Tuning a minibinder against an AcrR family regulator

The target was an AcrR family transcriptional regulator from Actinomycetes: MAAAAPCALPSLHTVFHGRDGLLAAVFERYGPVVDVEALAAAPPERLEDMVRGVQRAVVHAFAREPRVVPAIFADLLARPQGPGTRLLREAMPRVFSGISALLRPELAAGRVRPLPMPVLIQLIIGPPVVHMMTRPALEAALGEGLPPVEESLDHFAAAFLRAAAPGGAG

The starting design was a 77-residue minibinder: MSDFEAVLSLFSPEFAERIRKTAEKHGLSGDSIKEIFRILGLVLEEANASGDYSEEEKDDLFEAFLAMAVLKDEEAQ

In silico complex, binder last:
Amino acid sequence: MAAAAPCALPSLHTVFHGRDGLLAAVFERYGPVVDVEALAAAPPERLEDMVRGVQRAVVHAFAREPRVVPAIFADLLARPQGPGTRLLREAMPRVFSGISALLRPELAAGRVRPLPMPVLIQLIIGPPVVHMMTRPALEAALGEGLPPVEESLDHFAAAFLRAAAPGGAG
Amino acid sequence: MSDFEAVLSLFSPEFAERIRKTAEKHGLSGDSIKEIFRILGLVLEEANASGDYSEEEKDDLFEAFLAMAVLKDEEAQ
């Protein structure tokens, strides 16, 4: 896993060990999977903290380089058989698996209503993804009227708990 | 050879010239990996809007763009 020296740019194939190596590096650096898996390995005690942890993993993936994730989605939409689709196809099963592992005990304990797992996952990550994808345009349009990202995540987490947790917080 | 010239050497001479033109149009010199990343992003936007790029050219461009994203982050440590 040696990185190229800053003053040299060797062949991309040599640096990344081929296309598969490049895609793996992109997945590890700009996807939420590492953060989600770490969260699943040491789950927060409170349901609200778990939801915010997952949402934070999504925000961090976008924030690392704001141009990469939107470019992947743009490629996916324009070319269903292109590298954007391949990247998301590789990433999504691991991300869903990690979030499912976090939700399963909450479902078993009755702290989360038994909605279908994909619905629960999308209720958690959907608003942060849409928020991050649209935030540059919203900032340009609304300026100081748009809450900071962390405040928006608080509202999204509260909405999830009202919708999916019988007593609110679990 | 500069990093920009190394990246351009991954493409045909004709495509490399399109990349240079986009850089000039936006006032970017390609003097850093970060600038090269920005240039490739702009070319990628043009490629998505245009039908005159081959699928192979789009794949190569997208992969170079992703490679520059990773390399610029390693440089910024």
């Amino acid at each position: 896993m040696a990185a190229a020296a800053p003053c040299a740019l060797p062949s991309l194939h040599t640096v990344f060990h081929g296309r598969d190596g490049l895609l793996a590096a992109v997945f590890e650096r700009y996807g939420p999977v590492v953060d989600v898996e770490a969260l699943a390995a040491a789950p927060p005690e409170r349901l609200e903290d778990m939801v915010r942890g997952v949402q934070r993993a999504v925000v961090h993936a976008f924030a690392r380089e704001p141009r990469v994730v939107p470019a992947i989605f743009a490629d996916l939409l324009a070319r269903p058989q292109g590298p954007g689709t391949r990247l998301l196809r590789e990433a999504m099963p691991r991300v869903f698996s990690g979030i499912s592992a976090l939700l399963r005990p909450e479902l078993a304990a009755g702290r989360v209503r038994p909605l279908p797992m994909p619905v629960l996952i999308q209720l958690i990550i959907g608003p942060p993804v849409v928020h991050m994808m649209t935030r540059p345009a919203l900032e340009a349009a609304l300026g100081e009227g748009l809450p900071p990202v962390e405040e928006s995540l608080d509202h999204f987490a509260a909405a999830f708990l009202r919708a999916a947790a019988p007593g609110g917080a679990g | 050879m500069s990093d920009f010239e190394a990246v351009l050497s991954l493409f045909s001479p004709e495509f490399a010239e399109r990349i240079r033109k986009t850089a000039e149009k936006h006032g970017l010199s390609g003097d850093s990996i970060k600038e090269i990343f920005r240039i490739l992003g702009l070319v990628l936007e043009e490629a998505n809007a245009s039908g005159d790029y081959s699928e192979e050219e789009k794949d190569d461009l997208f992969e170079a763009f992703l490679a520059m994203a990773v390399l610029k982050d390693e440089e910024a440590q």

The binder laid its fourth helix across a hydrophobic patch that included target Phe16, Leu22, Val26, Tyr30, Val68 and Ile72, bordered by target Arg19, Arg29 and Arg79. All structures and binding effects were computed, not measured. Each variant added substitutions to the parent sequence, the best binder up to that point.

Variant 1 combined p.Asp59Asn, p.Leu66Phe, p.Met68Phe and p.Asp73Pro, replacing residues that touched target Arg79, Val26, Leu9 and Tyr30, respectively. It was predicted to be a far worse binder and had no reliable pose. Proline may have disrupted helix 4.

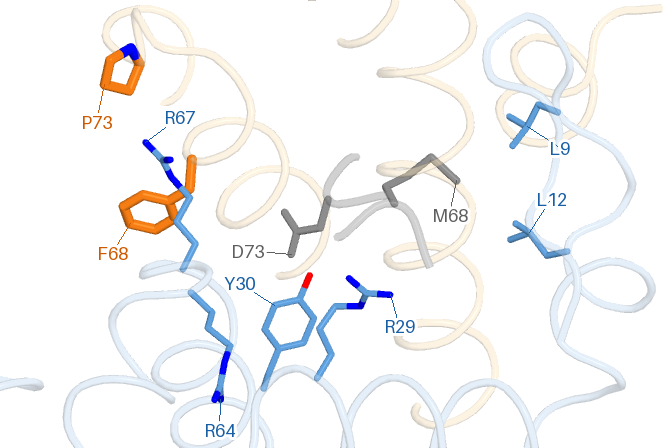
p.Met68Phe and p.Asp73Pro overlaid on the parent pose, with old side chains gray, new ones orange and target residues, including Leu9 and Tyr30, blue. Each close-up shows one of several predicted models, with close polar atoms joined by dashes; the description keeps to bonds found in a majority of the models.

Variant 2 carried p.Leu10Val, p.Phe62Leu, p.Leu66Tyr and p.Ala67Phe. Binder Leu10 and Ala67 had met target Leu12, Phe62 target Ile72, and Leu66 target Val26. The set appeared to impair modelled binding severely, leaving the placement uncertain. Larger rings at 66 and 67 may have crowded the interface.

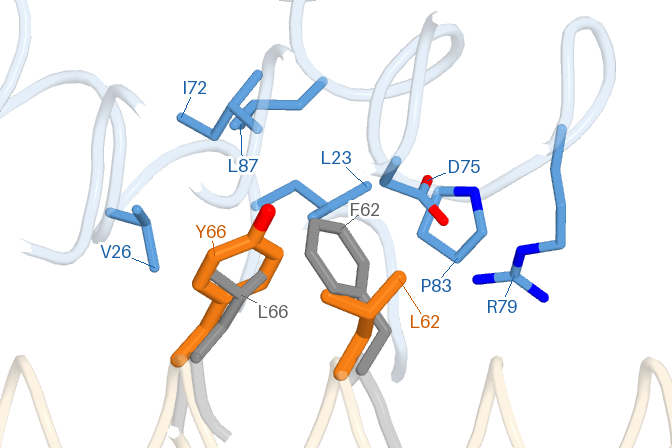
p.Phe62Leu and p.Leu66Tyr beside target Val26, Ile72 and Pro83.

Variant 3 introduced p.Ala6Tyr, p.Asp59Trp, p.Glu63Tyr and p.Leu66Thr. The binder's two acids had paired with target Arg79 and Arg19, while Ala6 and Leu66 touched target Leu9 and Val26. According to the prediction, it bound far worse than the parent sequence. No dependable pose emerged, perhaps because salt bridges and hydrophobic packing were disturbed together.

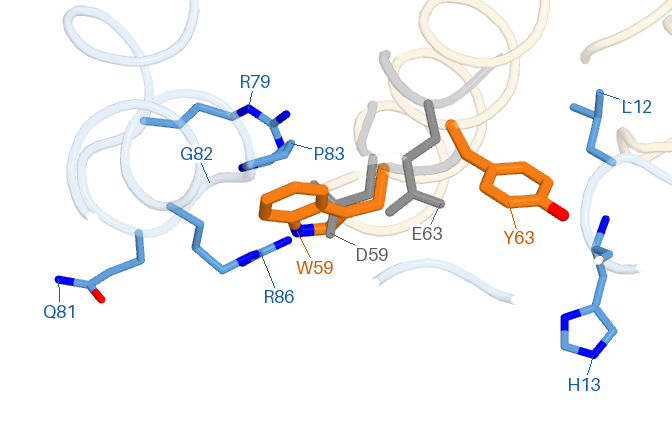
p.Glu63Tyr and p.Asp59Trp overlaid on the parent pose, with target Arg79, Pro83 and Arg86.

Variant 4 made p.Phe37Tyr, p.Ser54Asp, p.Ala69Pro and p.Glu75Leu. Binder Phe37 had rested on target Glu65, Arg67 and Val68, and the Ala69 backbone had hydrogen-bonded to target Tyr30; the others had no lasting contacts. The model rated it a far worse binder and could not place it reliably. A helical proline was again a suspect.

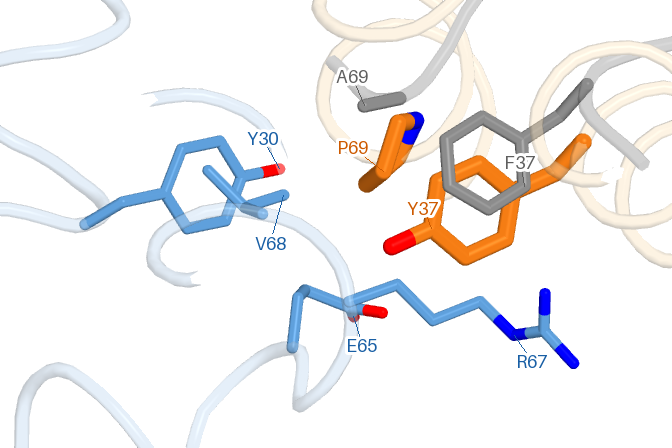
p.Phe37Tyr and p.Ala69Pro near target Tyr30, Glu65 and Val68.

Variant 5 brought p.Leu10Met, p.Glu63Tyr, p.Glu74Tyr and p.Ala76Ser. Binder Leu10 had touched target Leu12, the glutamates had paired with target Arg19 and Arg29, and Ala76 had no regular partner. These substitutions appeared to improve predicted binding, and all four entered the parent sequence.

Binder Tyr63 lay against target Arg19, Leu22, Leu23 and Pro83 and hydrogen-bonded to Arg86, while the other new residues made little or no contact. Tyrosine plausibly suited this spot because its ring can cover nonpolar surface while its hydroxyl reaches a polar neighbor, although its contribution was not isolated.

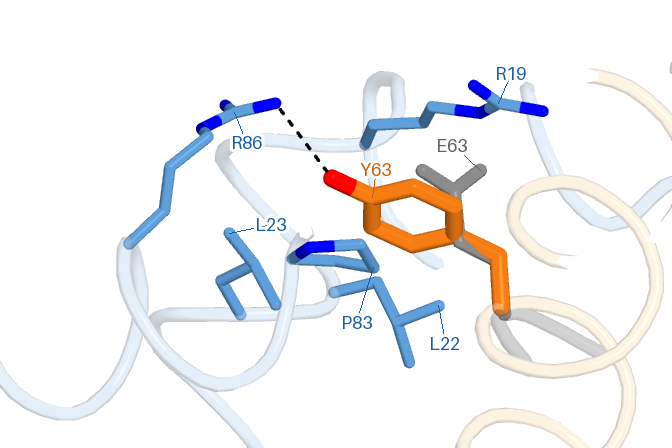
p.Glu63Tyr among target Arg19, Leu22, Leu23, Pro83 and Arg86.

Variant 6 combined p.Val7Met, p.Asn48Glu, p.Asp59Gln and p.Asp73Trp. Binder Val7 and Asn48 had only grazed the target, whereas Asp59 and Asp73 formed salt bridges with target Arg79 and Arg29. It was predicted to bind worse than the parent sequence. The binder shifted, and its Glu48 paired with target Arg79, but this apparently did not repay the loss of both aspartate bridges and a hydrogen bond to target Tyr30.

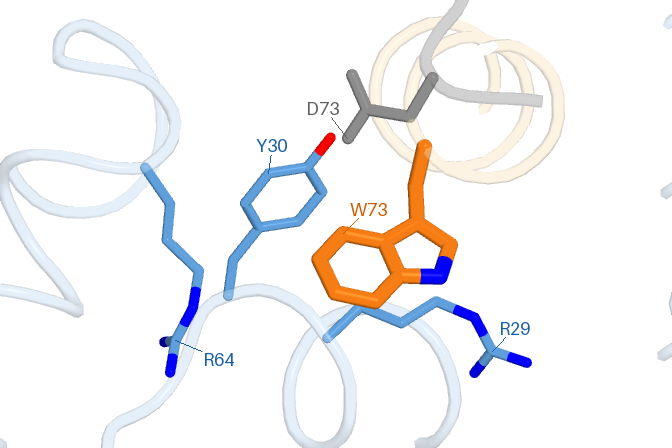
p.Asp73Trp beside target Arg29 and Tyr30.

Variant 7 carried p.Asn48Glu, p.Ser54Asp, p.Ala69His and p.Val70Leu. The first two positions had made little or no contact; binder Ala69 had touched target Tyr30, and Val70 target Phe16. The prediction marked it as a better binder, and it became the parent sequence.

In a shifted pose, binder Leu70 nestled against target Val26, Arg29 and Tyr30. Binder His69 kept the backbone hydrogen bond and reached target Glu65 and Val68, which binder Phe37 left, while helix 1 gained contacts with target His13. The larger side chains at 69 and 70 may have filled this region more fully.

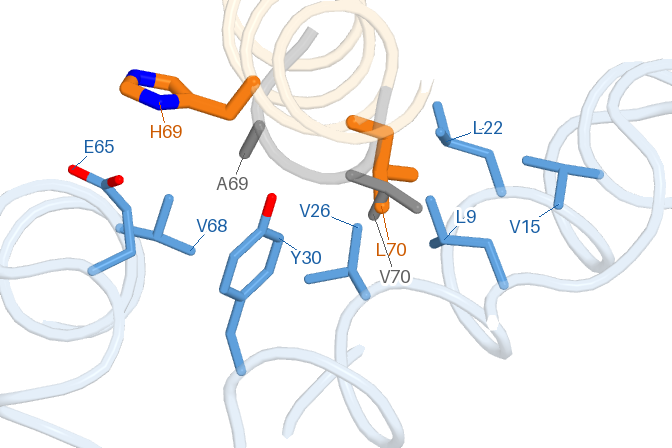
p.Val70Leu and p.Ala69His near target Val26, Tyr30, Glu65 and Val68.

Variant 8 introduced p.Met1Leu, p.Ser12Gly, p.Leu70Lys and p.Asp73Glu. Binder Met1 and Ser12 had been peripheral, while Leu70 and Asp73 both engaged target Arg29 and Tyr30. The set appeared to impair computed binding greatly, with no trustworthy pose. Lysine probably fitted poorly on a nonpolar patch beside an arginine.

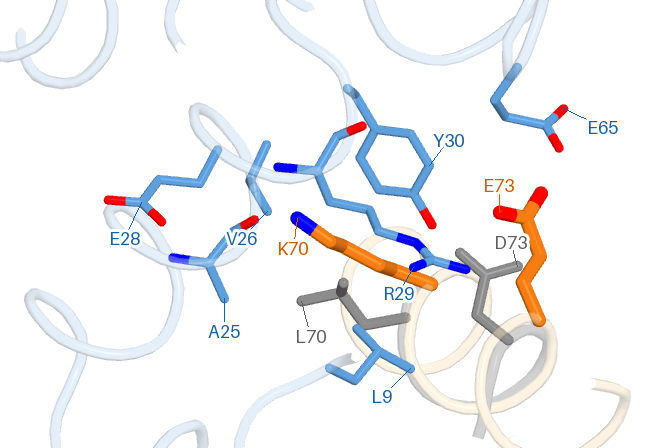
p.Leu70Lys and p.Asp73Glu overlaid on the parent pose, with target Val26, Arg29 and Tyr30.

Variant 9 made p.Ala6Lys, p.Asp59Glu, p.His69Pro and p.Tyr74Glu. The first three positions had touched target His13, Arg79 and Val68, respectively, and binder Tyr74 by now lay along target Leu9 to Leu12, hydrogen-bonding to the backbone. Predicted binding was far worse than for the parent sequence. The pose moved, and binder Glu74 merely brushed target Cys7, though Pro69 kept the bond to target Tyr30. Losing the tyrosine's contacts likely contributed.

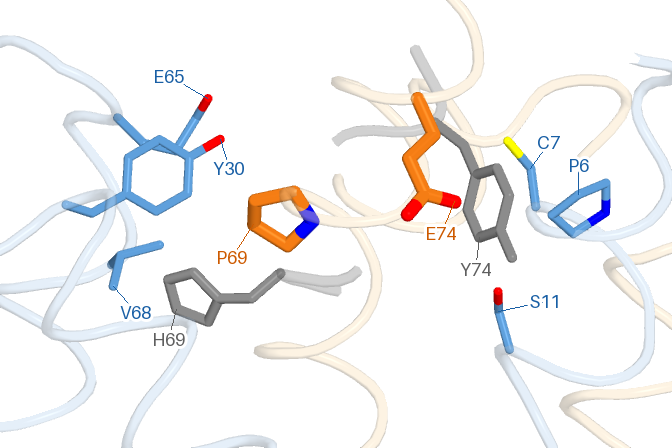
p.Tyr74Glu and p.His69Pro near target Cys7, Ser11 and Tyr30, with the parent overlaid on the new pose.

Variant 10 brought p.Met1Leu, p.Ile33Thr, p.Phe65Ile and p.Leu66Phe. Binder Met1 had grazed target His13, Ile33 had met target Leu12, Phe65 target Arg67, Val68 and Ala71, and Leu66 target Val26. It was modelled as a far worse binder. Phe66 reached more of the target, but Ile65 lost contact, suggesting that extra bulk next door could not replace the ring at 65.

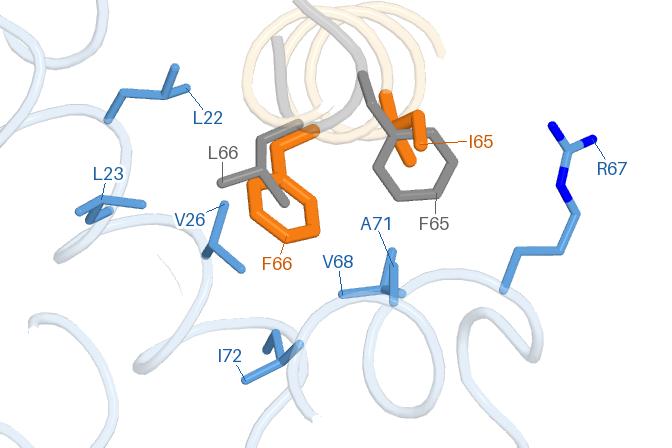
p.Leu66Phe and p.Phe65Ile among target Val26, Val68, Ala71 and Ile72.

Variant 11 combined p.Met10Trp, p.Glu55Asp, p.Lys58Glu and p.Leu71Tyr. In the parent, Met10 lay against target Phe16, Gly18, Arg19 and Leu22, Glu55 and Lys58 against target Arg79, and Leu71 against target Phe16. The substitutions appeared to weaken predicted binding sharply. Binder Glu58 gained a salt bridge to target Arg79, but Asp55 lost one, Trp10 covered less and Tyr71 disengaged. Poorer packing around target Phe16 may have mattered.

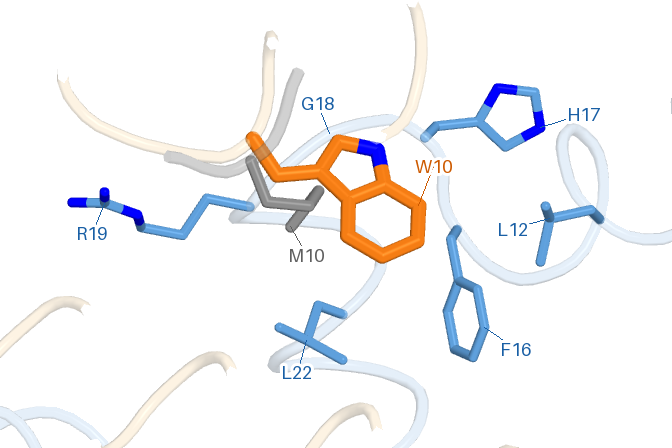
p.Met10Trp beside target Phe16, Gly18 and Arg19.

Variant 12 carried p.Asp60Pro, p.Phe65Tyr, p.Ala67Leu and p.Leu70Ala, at positions touching target Arg19, Val68, Phe16 and Val26, respectively. According to the prediction, it bound far worse than the parent sequence. Without a reliable pose, helix strain from proline and a gap at 70 remained guesses.

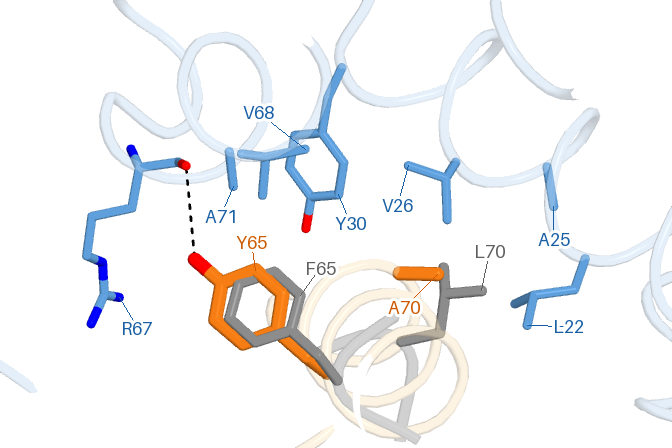
p.Leu70Ala and p.Phe65Tyr near target Val26, Tyr30 and Val68.

Variant 13 introduced p.Ile33Ala, p.Glu55Asp, p.Phe65Trp and p.Leu70Lys, where the parent met target Leu12, Arg79, Val68 and Val26, respectively. It came out as a far worse binder in the model, with its placement unresolved. As in variant 8, a charge at 70 was a plausible cause.

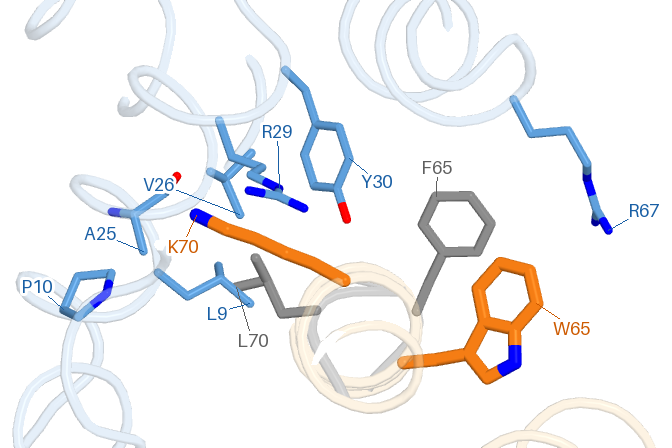
p.Leu70Lys and p.Phe65Trp overlaid on the parent pose, with target Val26, Arg29 and Arg67.

Variant 14 made p.Lys58Arg, p.His69Asn, p.Leu71Ile and p.Tyr74Asn, changing partners of target Arg79, Val68, Phe16 and Pro10, respectively. The set appeared to impair modelled binding heavily, and no clear pose emerged. The small, polar asparagines perhaps covered less surface than the rings they replaced.

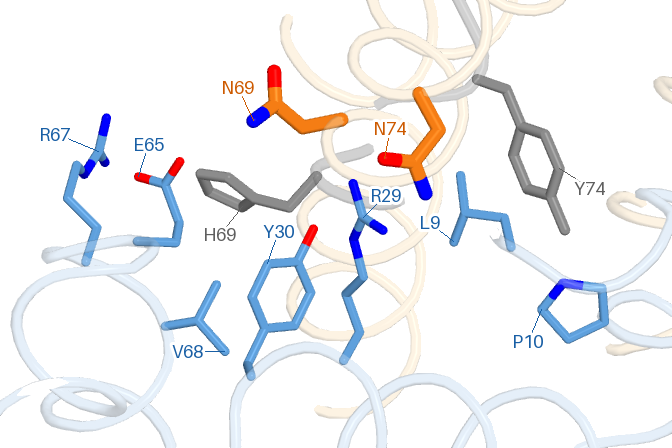
p.Tyr74Asn and p.His69Asn overlaid on the parent pose, with target Pro10, Tyr30 and Val68.

Variant 15 brought p.Asp3Phe, p.Ser12Arg, p.Glu55Tyr and p.Tyr63Glu. Binder Asp3 had hydrogen-bonded to target His13, Ser12 had skimmed target Arg19, Glu55 had paired with target Arg79, and Tyr63 had covered target Leu22 and Leu23. It was predicted to bind far worse than the parent sequence. Binder Glu63 regained its salt bridge with target Arg19 but left both leucines. That hinted that packing mattered more than charge here, although the polar bonds at 3 and 55 vanished too.

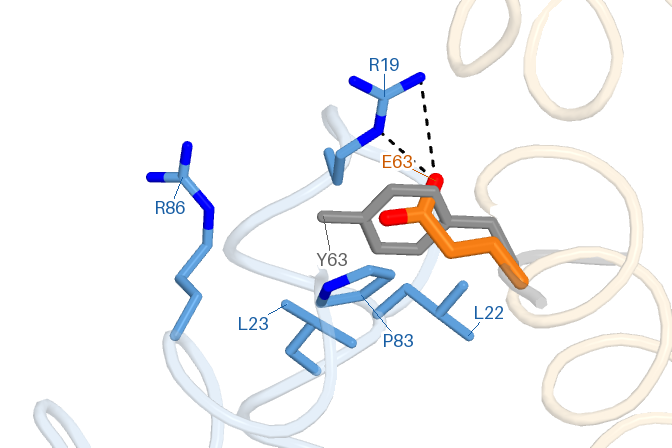
p.Tyr63Glu among target Arg19, Leu22, Leu23 and Pro83.

Variant 16 combined p.Asp3His, p.Asp59Val, p.Tyr63Trp and p.Phe65Tyr, at positions contacting target His13, Arg79, Leu22 and Val68, respectively. The prediction was a far worse binder with no settled pose. A lost salt bridge or oversized rings could have been responsible.

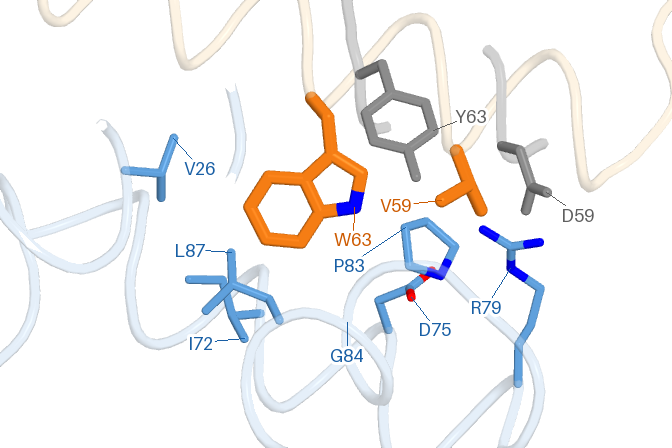
p.Tyr63Trp and p.Asp59Val overlaid on the parent pose, with target Ile72, Arg79 and Pro83.

The best design was variant 7, predicted to bind far better than the start. It carried p.Leu10Met, p.Asn48Glu, p.Ser54Asp, p.Glu63Tyr, p.Ala69His, p.Val70Leu, p.Glu74Tyr and p.Ala76Ser.

Its sequence was: MSDFEAVLSMFSPEFAERIRKTAEKHGLSGDSIKEIFRILGLVLEEAEASGDYDEEEKDDLFYAFLAMHLLKDYESQ

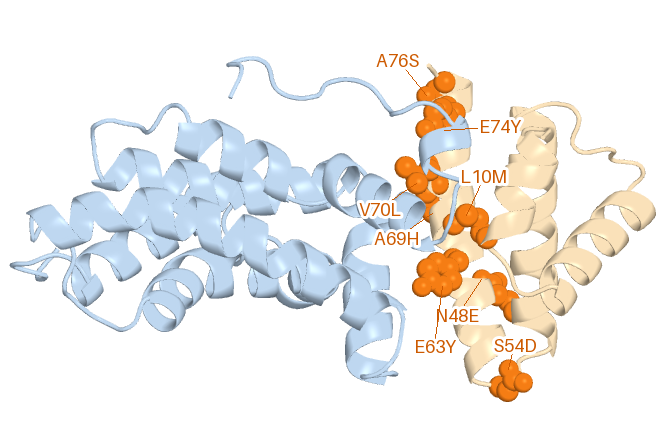
The final complex, with the target pale blue, the binder pale orange and side chains that differ from the start as orange spheres.

Because substitutions always came in groups, the lessons for single positions were inferences. The predictions favored a hydrophobic face on binder helix 4, with aromatic Phe62, Tyr63 and Phe65, Leu66 and Leu70 against target Val26, and His69 beside target Val68. Binder Met10, Ala67 and Leu71 supplied nonpolar contacts around target Phe16, and Tyr74 added a ring and hydrogen bonds along the target's N-terminal loop.

Around that face, the predictions favored acids facing arginines: binder Glu55 and Asp59 for target Arg79, Asp60 for target Arg19, and Asp73 for target Arg29. They disfavored every variant that put proline in helix 4, placed lysine at 70, or replaced Asp59, Phe65 or Leu66.